The target is the nucleotide triphosphate diphosphatase NUDT15 from Muraenolepis orangiensis.

Target sequence: MSANEGKRPGVGVGVLVTDSSHPNCVLLGKRKSPMGEGKYQLPGGHLEFGETWEDCARREVLEEAGVRLVDVRFASVVNSVNMDEQYHYVTVIMRGELGENGDPVNLEPDKNEGWAWTRWDLFPAEEQLFLPLATLRQQGFQPFGATTPRAPAPTL

Starting minibinder sequence: SSSSSDDAEEDALAARAKRYLDAVIEIEERRRGGSLSPETIAILRQMRALFRLTDDRADHRALARILFGPPESLAERAERLERLAAEIRARQ

A model of the two together, with the target as the first chain:
Amino acid sequence: MSANEGKRPGVGVGVLVTDSSHPNCVLLGKRKSPMGEGKYQLPGGHLEFGETWEDCARREVLEEAGVRLVDVRFASVVNSVNMDEQYHYVTVIMRGELGENGDPVNLEPDKNEGWAWTRWDLFPAEEQLFLPLATLRQQGFQPFGATTPRAPAPTL
Amino acid sequence: SSSSSDDAEEDALAARAKRYLDAVIEIEERRRGGSLSPETIAILRQMRALFRLTDDRADHRALARILFGPPESLAERAERLERLAAEIRARQ
């Protein structure tokens, strides 16, 4: 029986958390969990049964970073598959802006090394990104007003 | 030093901790799910109970420092919380 037989993809939510005092940045953390250990991720987690995407985004950011969001809205959906690691998730990418709650804090220290405001145009290399975030970047997603595609790597 | 500005910042952090605990525990009671481990939920429930047990602002600041302080493991957080709980209960 193959390892894939009977398996279904998981469904997750990842959240692009933004803040006007940190223009062009999103909140990133470095994973401590075994899947994707050491890779950078958005706040997020599993979509729970009966939960809307907006509720999931607000809940995960509150639980993991201790902050509330305003203007929560849909940004994208990614399908991330890595069969060498037995990973398959459909991840809904939501976005929201930091409310008046104070700074993000690391509320799951066994799962995450801490949160940092990271410029979208100065992101870690794709190989350092947890797969849903890597998939989002590979699709050319632009969160900050620009519609210009990323320039291809130069041949020289 | 116990300057009024430093105390105000720590009191604000304690108020934030109270709001966080109330909100997250309510979510957990309604949904029976989320990203938080059972161990984390137990710690949060104990913290909320201690916030309600004492009106001492120094205790509230100490609770907030345990919740929002520098990176630590859940085990280290639980140990600090146990020590603080013992101190608070001893004064009751």
């Amino acid at each position: 029986m193959s390892a894939n037989e009977g398996k279904r993809p998981g469904v997750g939510v990842g959240v692009l958390v933004t803040d006007s005092s940190h223009p062009n940045c999103v909140l990133l953390g470095k994973r401590k969990s075994p899947m994707g250990e050491g890779k950078y991720q958005l706040p997020g987690g599993h979509l729970e049964f009966g939960e809307t995407w907006e509720d999931c985004a607000r809940r995960e950011v509150l639980e993991e970073a201790g902050v509330r969001l305003v203007d929560v809205r849909f940004a994208s959906v990614v399908n991330s598959v890595n069969m060498d690691e037995q990973y398959h998730y459909v991840t809904v990418i939501m976005r929201g802006e930091l409310g008046e709650n104070g700074d993000p804090v690391n509320l799951e220290p066994d799962k995450n090394e801490g949160w940092a405001w990271t410029r979208w145009d100065l992101f870690p290399a794709e190989e350092q990104l947890f797969l849903p975030l890597a998939t989002l970047r590979q699709q050319g997603f632009q969160p900050f007003g620009a519609t210009t595609p990323r320039a291809p790597a130069p041949t020289l | 030093s116990s300057s009024s500005s430093d105390d105000a910042e720590e009191d604000a952090l304690a108020a934030r901790a109270k709001r966080y605990l109330d909100a997250v525990i309510e979510i957990e009671e309604r949904r029976r799910g989320g990203s938080l481990s059972p161990e984390t939920i137990a710690i949060l429930r104990q913290m909320r109970a201690l916030f309600r047990l004492t009106d001492d602002r120094a205790d509230h600041r100490a609770l907030a420092r345990i919740l929002f302080g520098p990176p630590e493991s859940l085990a280290e957080r639980a140990e600090r919380l146990e020590r603080l709980a013992a101190e608070i209960r001893a004064r009751q």

Every structure and binding outcome described here comes from computational prediction, and none has been measured.

The first design makes Ser35→His and Leu36→His in a binder loop, and is predicted to bind far worse than the starting sequence. In the starting complex, Ser35 hydrogen-bonds to the target's Glu60 and Glu63, its backbone bonds to target Glu63 and Lys111, and Leu36 rests against target Glu63 and Glu108. With the two histidines, the binder cannot be placed reliably. The rings may be too bulky for a loop that sits so close to the target, though the blame cannot be divided between them. The starting sequence remains the incumbent.

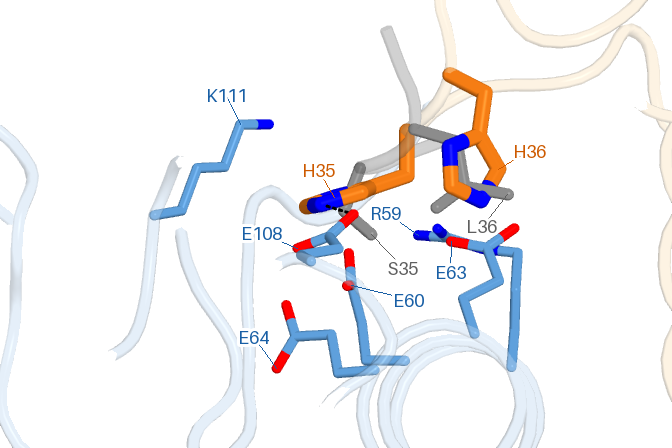
Ser35→His and Leu36→His near target Arg59, Glu60, Glu63, Glu64, Glu108 and Lys111, with old side chains in gray, new ones in orange and target residues in blue. In every panel, a dashed line is a polar contact in that particular model; the discussion ignores those that don't recur across predictions.

Arg16→Met with Tyr20→Asn, both in the binder's first helix, is predicted to weaken binding greatly. Arg16 normally hydrogen-bonds to the backbone of target Gly66, Asn101 and Asp103. Tyr20 lies against target Leu62, Gly66 and Leu107 and bonds to the backbone of Glu63. Methionine lacks arginine's hydrogen-bond donors, and asparagine covers much less surface than an aromatic ring. Either loss could explain why no dependable complex emerges, and neither substitution is kept.

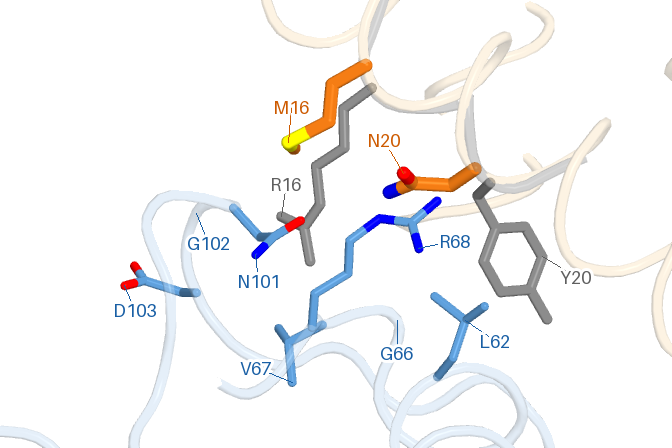
Arg16→Met and Tyr20→Asn, laid onto the earlier design's pose, near target Leu62, Gly66, Asn101, Gly102 and Asp103.

With Glu72→Lys in a binder loop and Leu74→Asn in the fourth helix, the modelled interaction gets stronger. Asn74 keeps leucine's backbone hydrogen bond to target Asp110 and adds a side-chain bond to it, while giving up contact with target Pro109. Residue 72 only grazes the target in either form, but a positive charge may suit the neighborhood of Asp110 better than a negative one. Elsewhere, binder Arg77 gains a bond to the backbone of target Leu107 and binder Tyr20 settles against target Glu63, while binder Arg16 loses its close fit with target Asn101. The gain belongs to the pair, and this design becomes the incumbent.

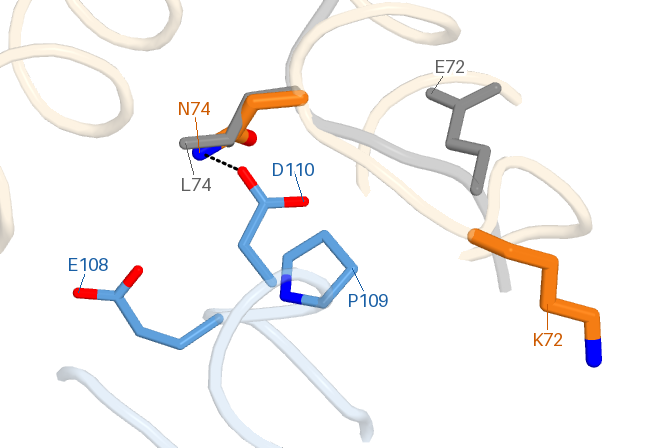
Leu74→Asn and Glu72→Lys beside target Glu108, Pro109 and Asp110.

The next design carries Leu36→Glu and Arg77→Val and is predicted to bind much worse, with no trustworthy binding position. Binder residue 36 sits between the target's Glu63 and Glu108, where another carboxylate would probably be repelled. In the fourth helix, valine cannot supply Arg77's hydrogen bond to the target Leu107 backbone and may be too short to reach target Pro109. Both explanations are plausible, and the incumbent stands.

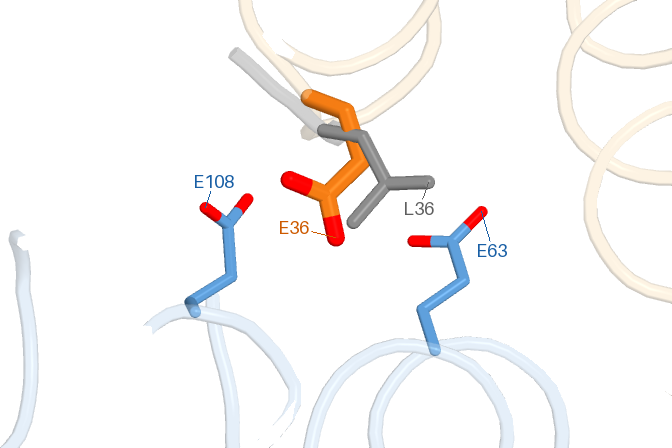
Leu36→Glu, laid onto the earlier design's pose, with target Glu63 and Glu108.

Combining Arg16→Met and Glu28→Phe in the first helix is predicted to impair binding severely. Met16 still touches target Gly102, but the arginine's bonds to the backbone of target Gly66 and Asp103 disappear. Phe28 removes a negative charge from beside target Glu63, yet finds no lasting contact of its own. Other contacts go too: binder Arg31 loses its salt bridge to target Glu51, and binder Tyr20 and Ser35 each lose an interaction with target Glu63. Any relief of repulsion at position 28 seems to be outweighed, so the pair is dropped.

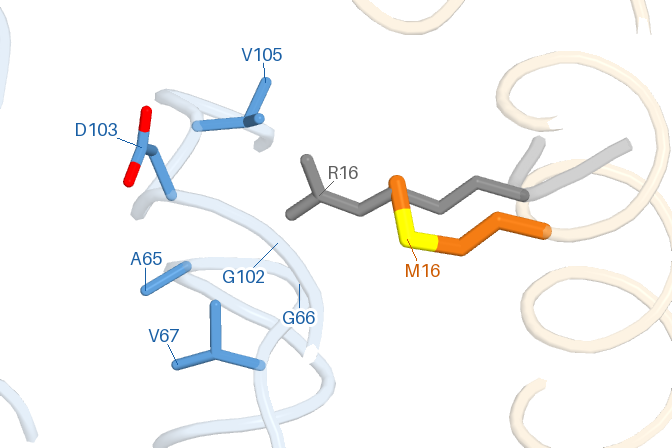
Arg16→Met near target Gly66, Gly102, Asp103 and Val105.

When Ser37→Ala in the loop is paired with Leu67→Gly in the third helix, the modelled interaction gets much weaker and the binder's placement becomes uncertain. Ser37 bonds to target Glu108 through its backbone, which alanine could in principle still do. Glycine, however, removes the side chain that lies against target Leu107 and tends to destabilize helices. That makes Leu67→Gly the likelier culprit on chemical grounds, although the design does not separate the two. Both are discarded.

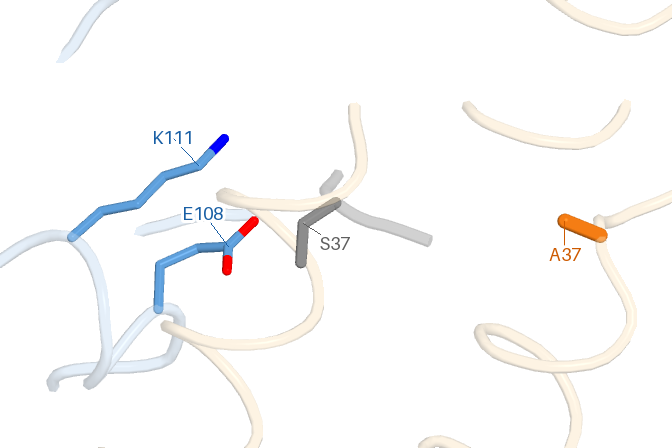
Ser37→Ala, laid onto the earlier design's pose, beside target Glu108 and Lys111.

Ser35→Glu alone is predicted to weaken binding sharply. The binder's serine hydroxyl hydrogen-bonds to target Glu60 and Glu63, whereas glutamate brings a longer, negatively charged side chain to those same carboxylates. No reliable complex is obtained. Together with the earlier histidine design, this suggests that the position needs a small hydrogen-bond donor, and serine stays.

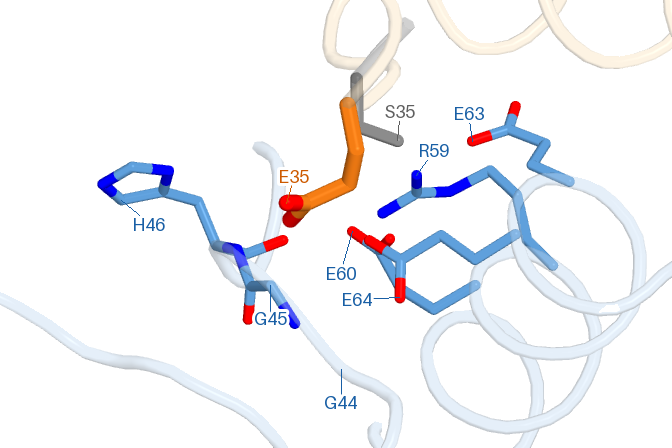
Ser35→Glu, laid onto the earlier design's pose, among target His46, Arg59, Glu60, Glu63 and Glu64.

Another single substitution, Arg16→His, gives a design predicted to bind far worse. His16 makes a hydrogen bond to the backbone of target Asn101, but loses arginine's bonds to target Gly66 and Asp103 and its contact with Gly102. Binder Tyr20 also loosens against target Glu63, and a new bond from binder Arg77 to the target Asn106 backbone does not compensate. Arginine's reach and multiple donors probably let it bridge two target loops in a way that neither histidine nor methionine can. The incumbent keeps Arg16.

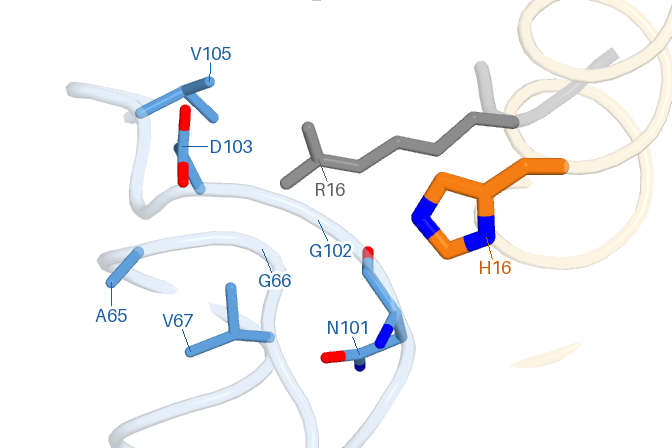
Arg16→His near target Gly66, Asn101, Gly102 and Asp103.

Tyr20→Phe together with Glu28→Asn is predicted to impair binding. Phe20 preserves the ring's contacts with target Leu62, Gly66 and Leu107, but has no hydroxyl for the backbone of target Glu63 and no longer lies against that residue. Binder Val24 also loses touch with Glu63, while binder Arg77 picks up the target Asn106 backbone. Asn28 removes the nearby negative charge without engaging the target. The missing hydroxyl is a reasonable explanation, although Asn28 may contribute, and neither substitution is retained.

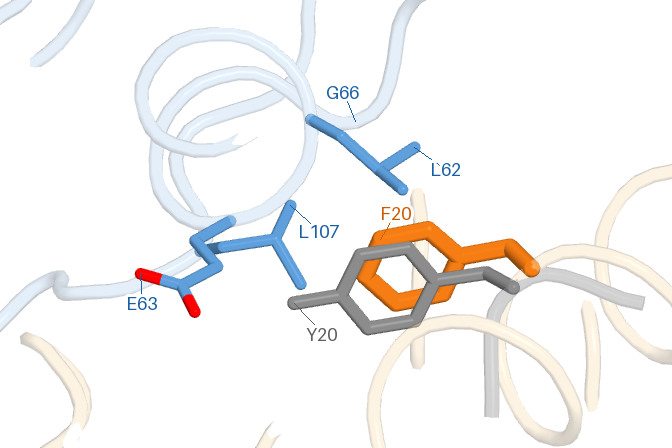
Tyr20→Phe with target Leu62, Glu63, Gly66 and Leu107.

The modelled interaction is far weaker with Tyr20→Pro and Lys72→Glu, and the binder finds no convincing position. Proline removes the tyrosine's ring and hydroxyl and is likely to distort the first helix. Glu72 restores a negative charge where the lysine skims target Lys32, Pro109 and Asp110. Because the starting design forms a complex with Glu72, proline is the more probable cause. The incumbent is unchanged.

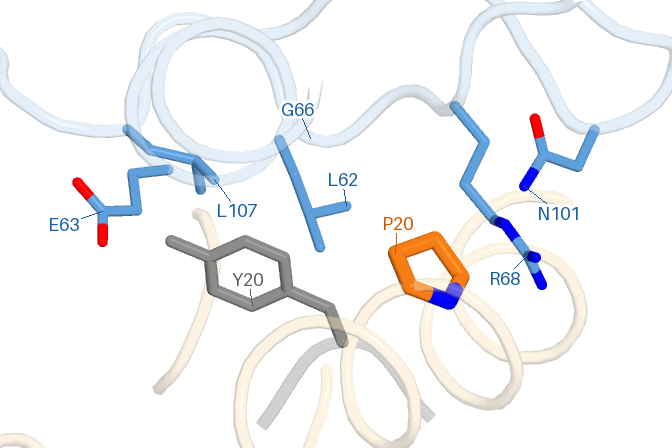
Tyr20→Pro near target Leu62, Glu63, Gly66 and Leu107.

Arg19→Glu, in the first helix, is predicted to strengthen binding. The binder's arginine has no consistent partner on the target, while the glutamate comes just within reach of target Arg68. Reversing the charge probably turns a mild repulsion into an attraction. The design improves even though binder Tyr20 loosens against target Glu63 and binder Arg31 loses its salt bridge to target Glu51, so neither contact appears essential. Glu19 joins the incumbent.

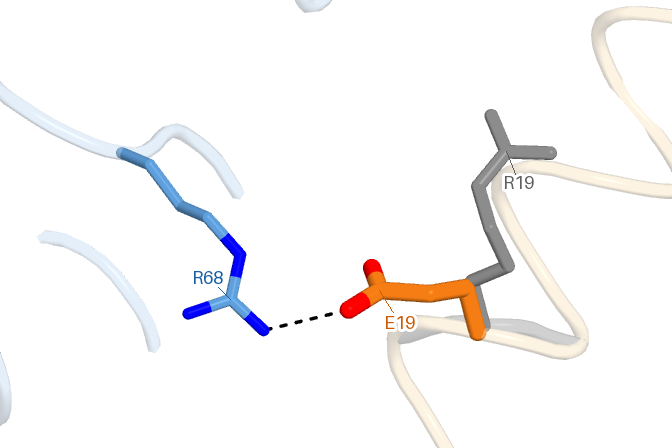
Arg19→Glu beside target Arg68.

A design with Ile66→Val in the third helix and Pro71→Val in the following loop is predicted to bind better. Binder residue 66 stays clear of the target in both forms. Val71 sits against target Pro109, which the proline only brushed, and binder Asn74 now contacts Pro109 as well. The backbone of binder Lys72 gains a hydrogen bond to target Lys32. Meanwhile, binder Phe68 leaves target Leu107, and binder Arg77 trades its contacts with Leu107 and Pro109 for a bond to the target Asn106 backbone. Replacing the rigid proline may let the loop settle more closely, but an indirect effect of Val66 cannot be excluded. Both are carried forward.

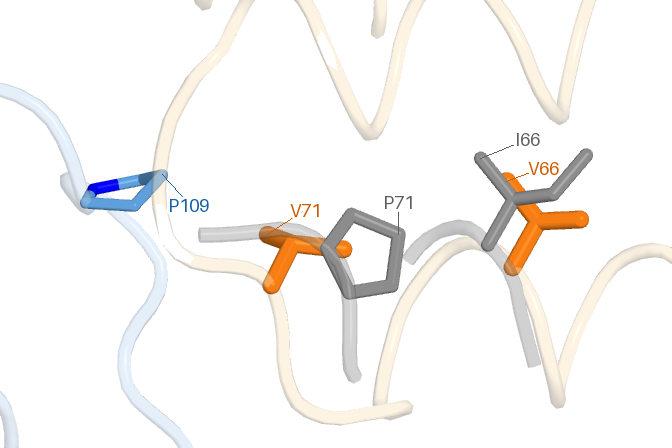
Pro71→Val and Ile66→Val, with target Pro109.

Glu9→Arg and Glu79→Arg, in the first and fourth helices, leave predicted binding essentially unchanged. Neither binder position engages the target before or after substitution. Making the binder more positive at sites outside the interface appears to offer little, and the incumbent keeps both glutamates.

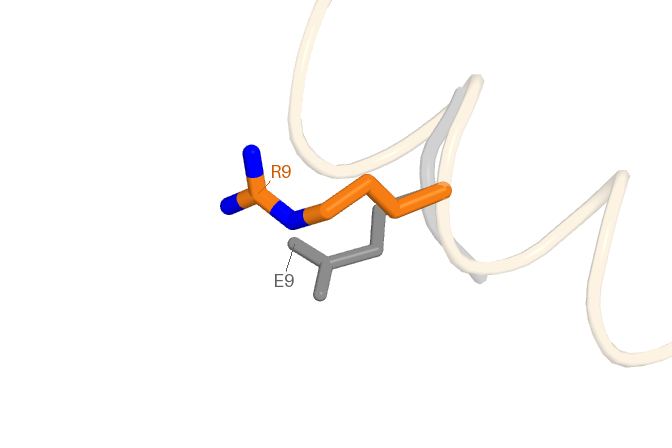
Glu9→Arg, with no target residue close enough to be drawn.

Reverting position 74 with Asn74→Leu makes little difference to the modelled interaction. Leucine loses the side-chain hydrogen bond to target Asp110, but keeps the backbone bond and lies against both Pro109 and Asp110. Binder Arg77 also regains contact with target Pro109. The asparagine's extra bond is thus dispensable in this setting, which hints that Lys72 contributed to the earlier gain, though the loop has changed since then. Asn74 stays in the incumbent.

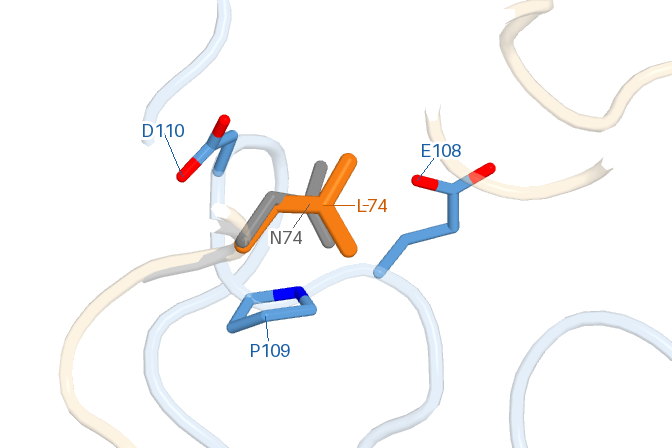
Asn74→Leu beside target Glu108, Pro109 and Asp110.

Val24→Glu, in the first helix, is predicted to weaken binding greatly. The binder's valine nestles against target Leu62 and Glu63. Glutamate loses the leucine contact and brings its charge close to Glu63, so it probably pays both for lost hydrophobic contact and for repulsion. The substitution is rejected.

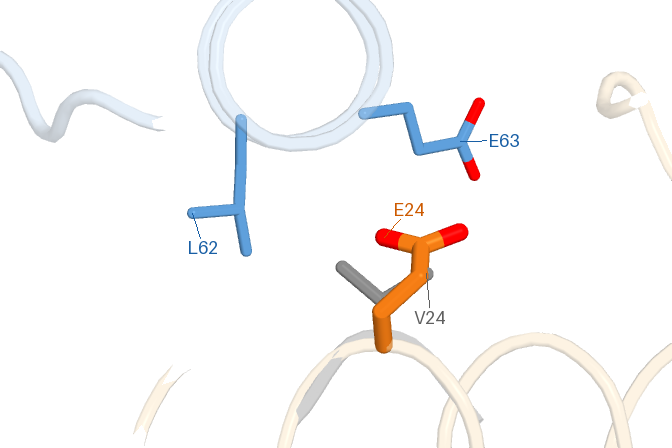
Val24→Glu with target Leu62 and Glu63.

Arg16→Glu with Val24→Ile is predicted to bind much worse. Ile24 keeps valine's contacts with target Leu62 and Glu63. Glu16 still touches target Asn101, but forms none of the arginine's bonds to the backbone of target Gly66, Asn101 and Asp103, as expected of a carboxylate that cannot donate to carbonyl oxygens. Given the other results at position 16, this is the probable cause, although isoleucine is not tested alone. The incumbent holds.

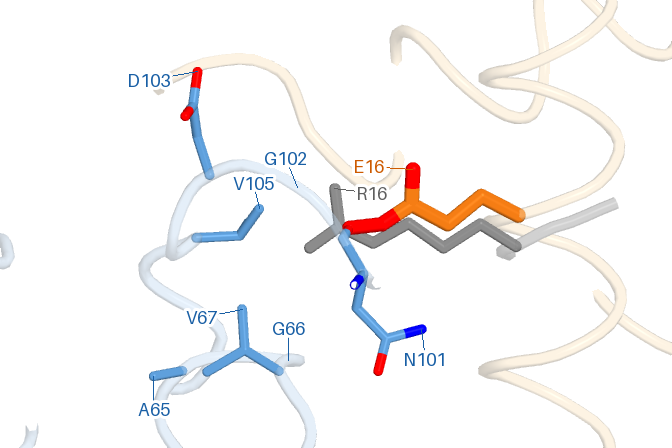
Arg16→Glu near target Gly66, Asn101, Gly102 and Asp103.

On its own, Glu79→Arg is predicted to neither improve nor impair binding appreciably. This binder position again makes no lasting contact with the target. Binder Arg31 gains a contact with target Arg59, without evident benefit, and the substitution is not adopted.

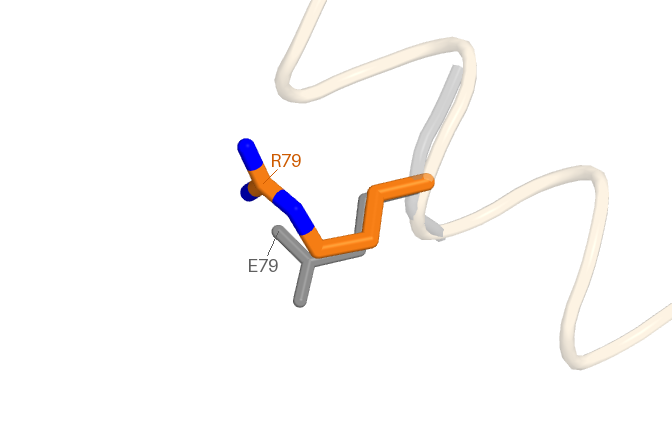
Glu79→Arg, with no target residue near enough to be shown.

The best design overall carries Arg19→Glu, Ile66→Val, Pro71→Val, Glu72→Lys and Leu74→Asn, and is predicted to bind far better than the starting sequence. Its interface is modelled with confidence, and in this model binder Glu19 forms a salt bridge with target Arg68.

Final sequence: SSSSSDDAEEDALAARAKEYLDAVIEIEERRRGGSLSPETIAILRQMRALFRLTDDRADHRALARVLFGPVKSNAERAERLERLAAEIRARQ

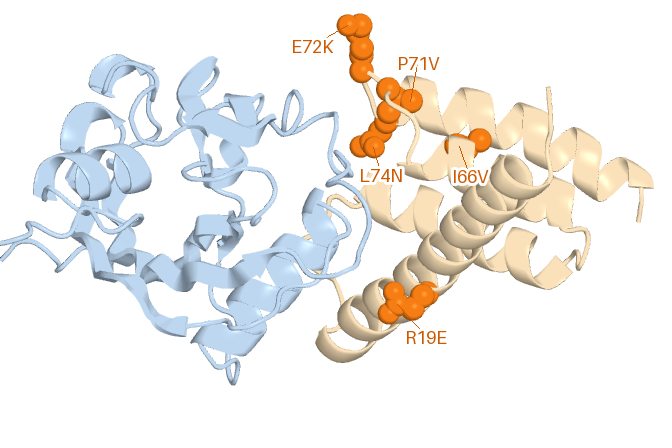
The whole final complex, with the target in pale blue, the binder in pale orange and the side chains that differ from the start as orange spheres.

Against this target, the predictions favor a binder whose first helix presents Arg16 to the backbone of target Gly66, Asn101 and Asp103, and a nonpolar residue such as Val24 to target Leu62 and Glu63. They also favor a small donor, Ser35, among the target's glutamates and an acidic residue at binder position 19, facing target Arg68. Single substitutions support each of these preferences. Paired substitutions suggest keeping the ring and hydroxyl of binder Tyr20, along with Leu36, Leu67 and Arg77. Near target Pro109 and Asp110, the favored binder loop has Val71 and Lys72, and either asparagine or leucine serves at position 74.

The predictions argue against new negative charges near target Glu60 and Glu63, against replacing Arg16, and, less directly, against bulky rings at binder positions 35 and 36 or proline and glycine at helical contact positions. Binder Glu28 remains close to target Glu63, but it is replaced only alongside other substitutions, so the value of removing that charge is unresolved. Charge reversals at binder positions 9 and 79, away from the interface, bring no predicted gain.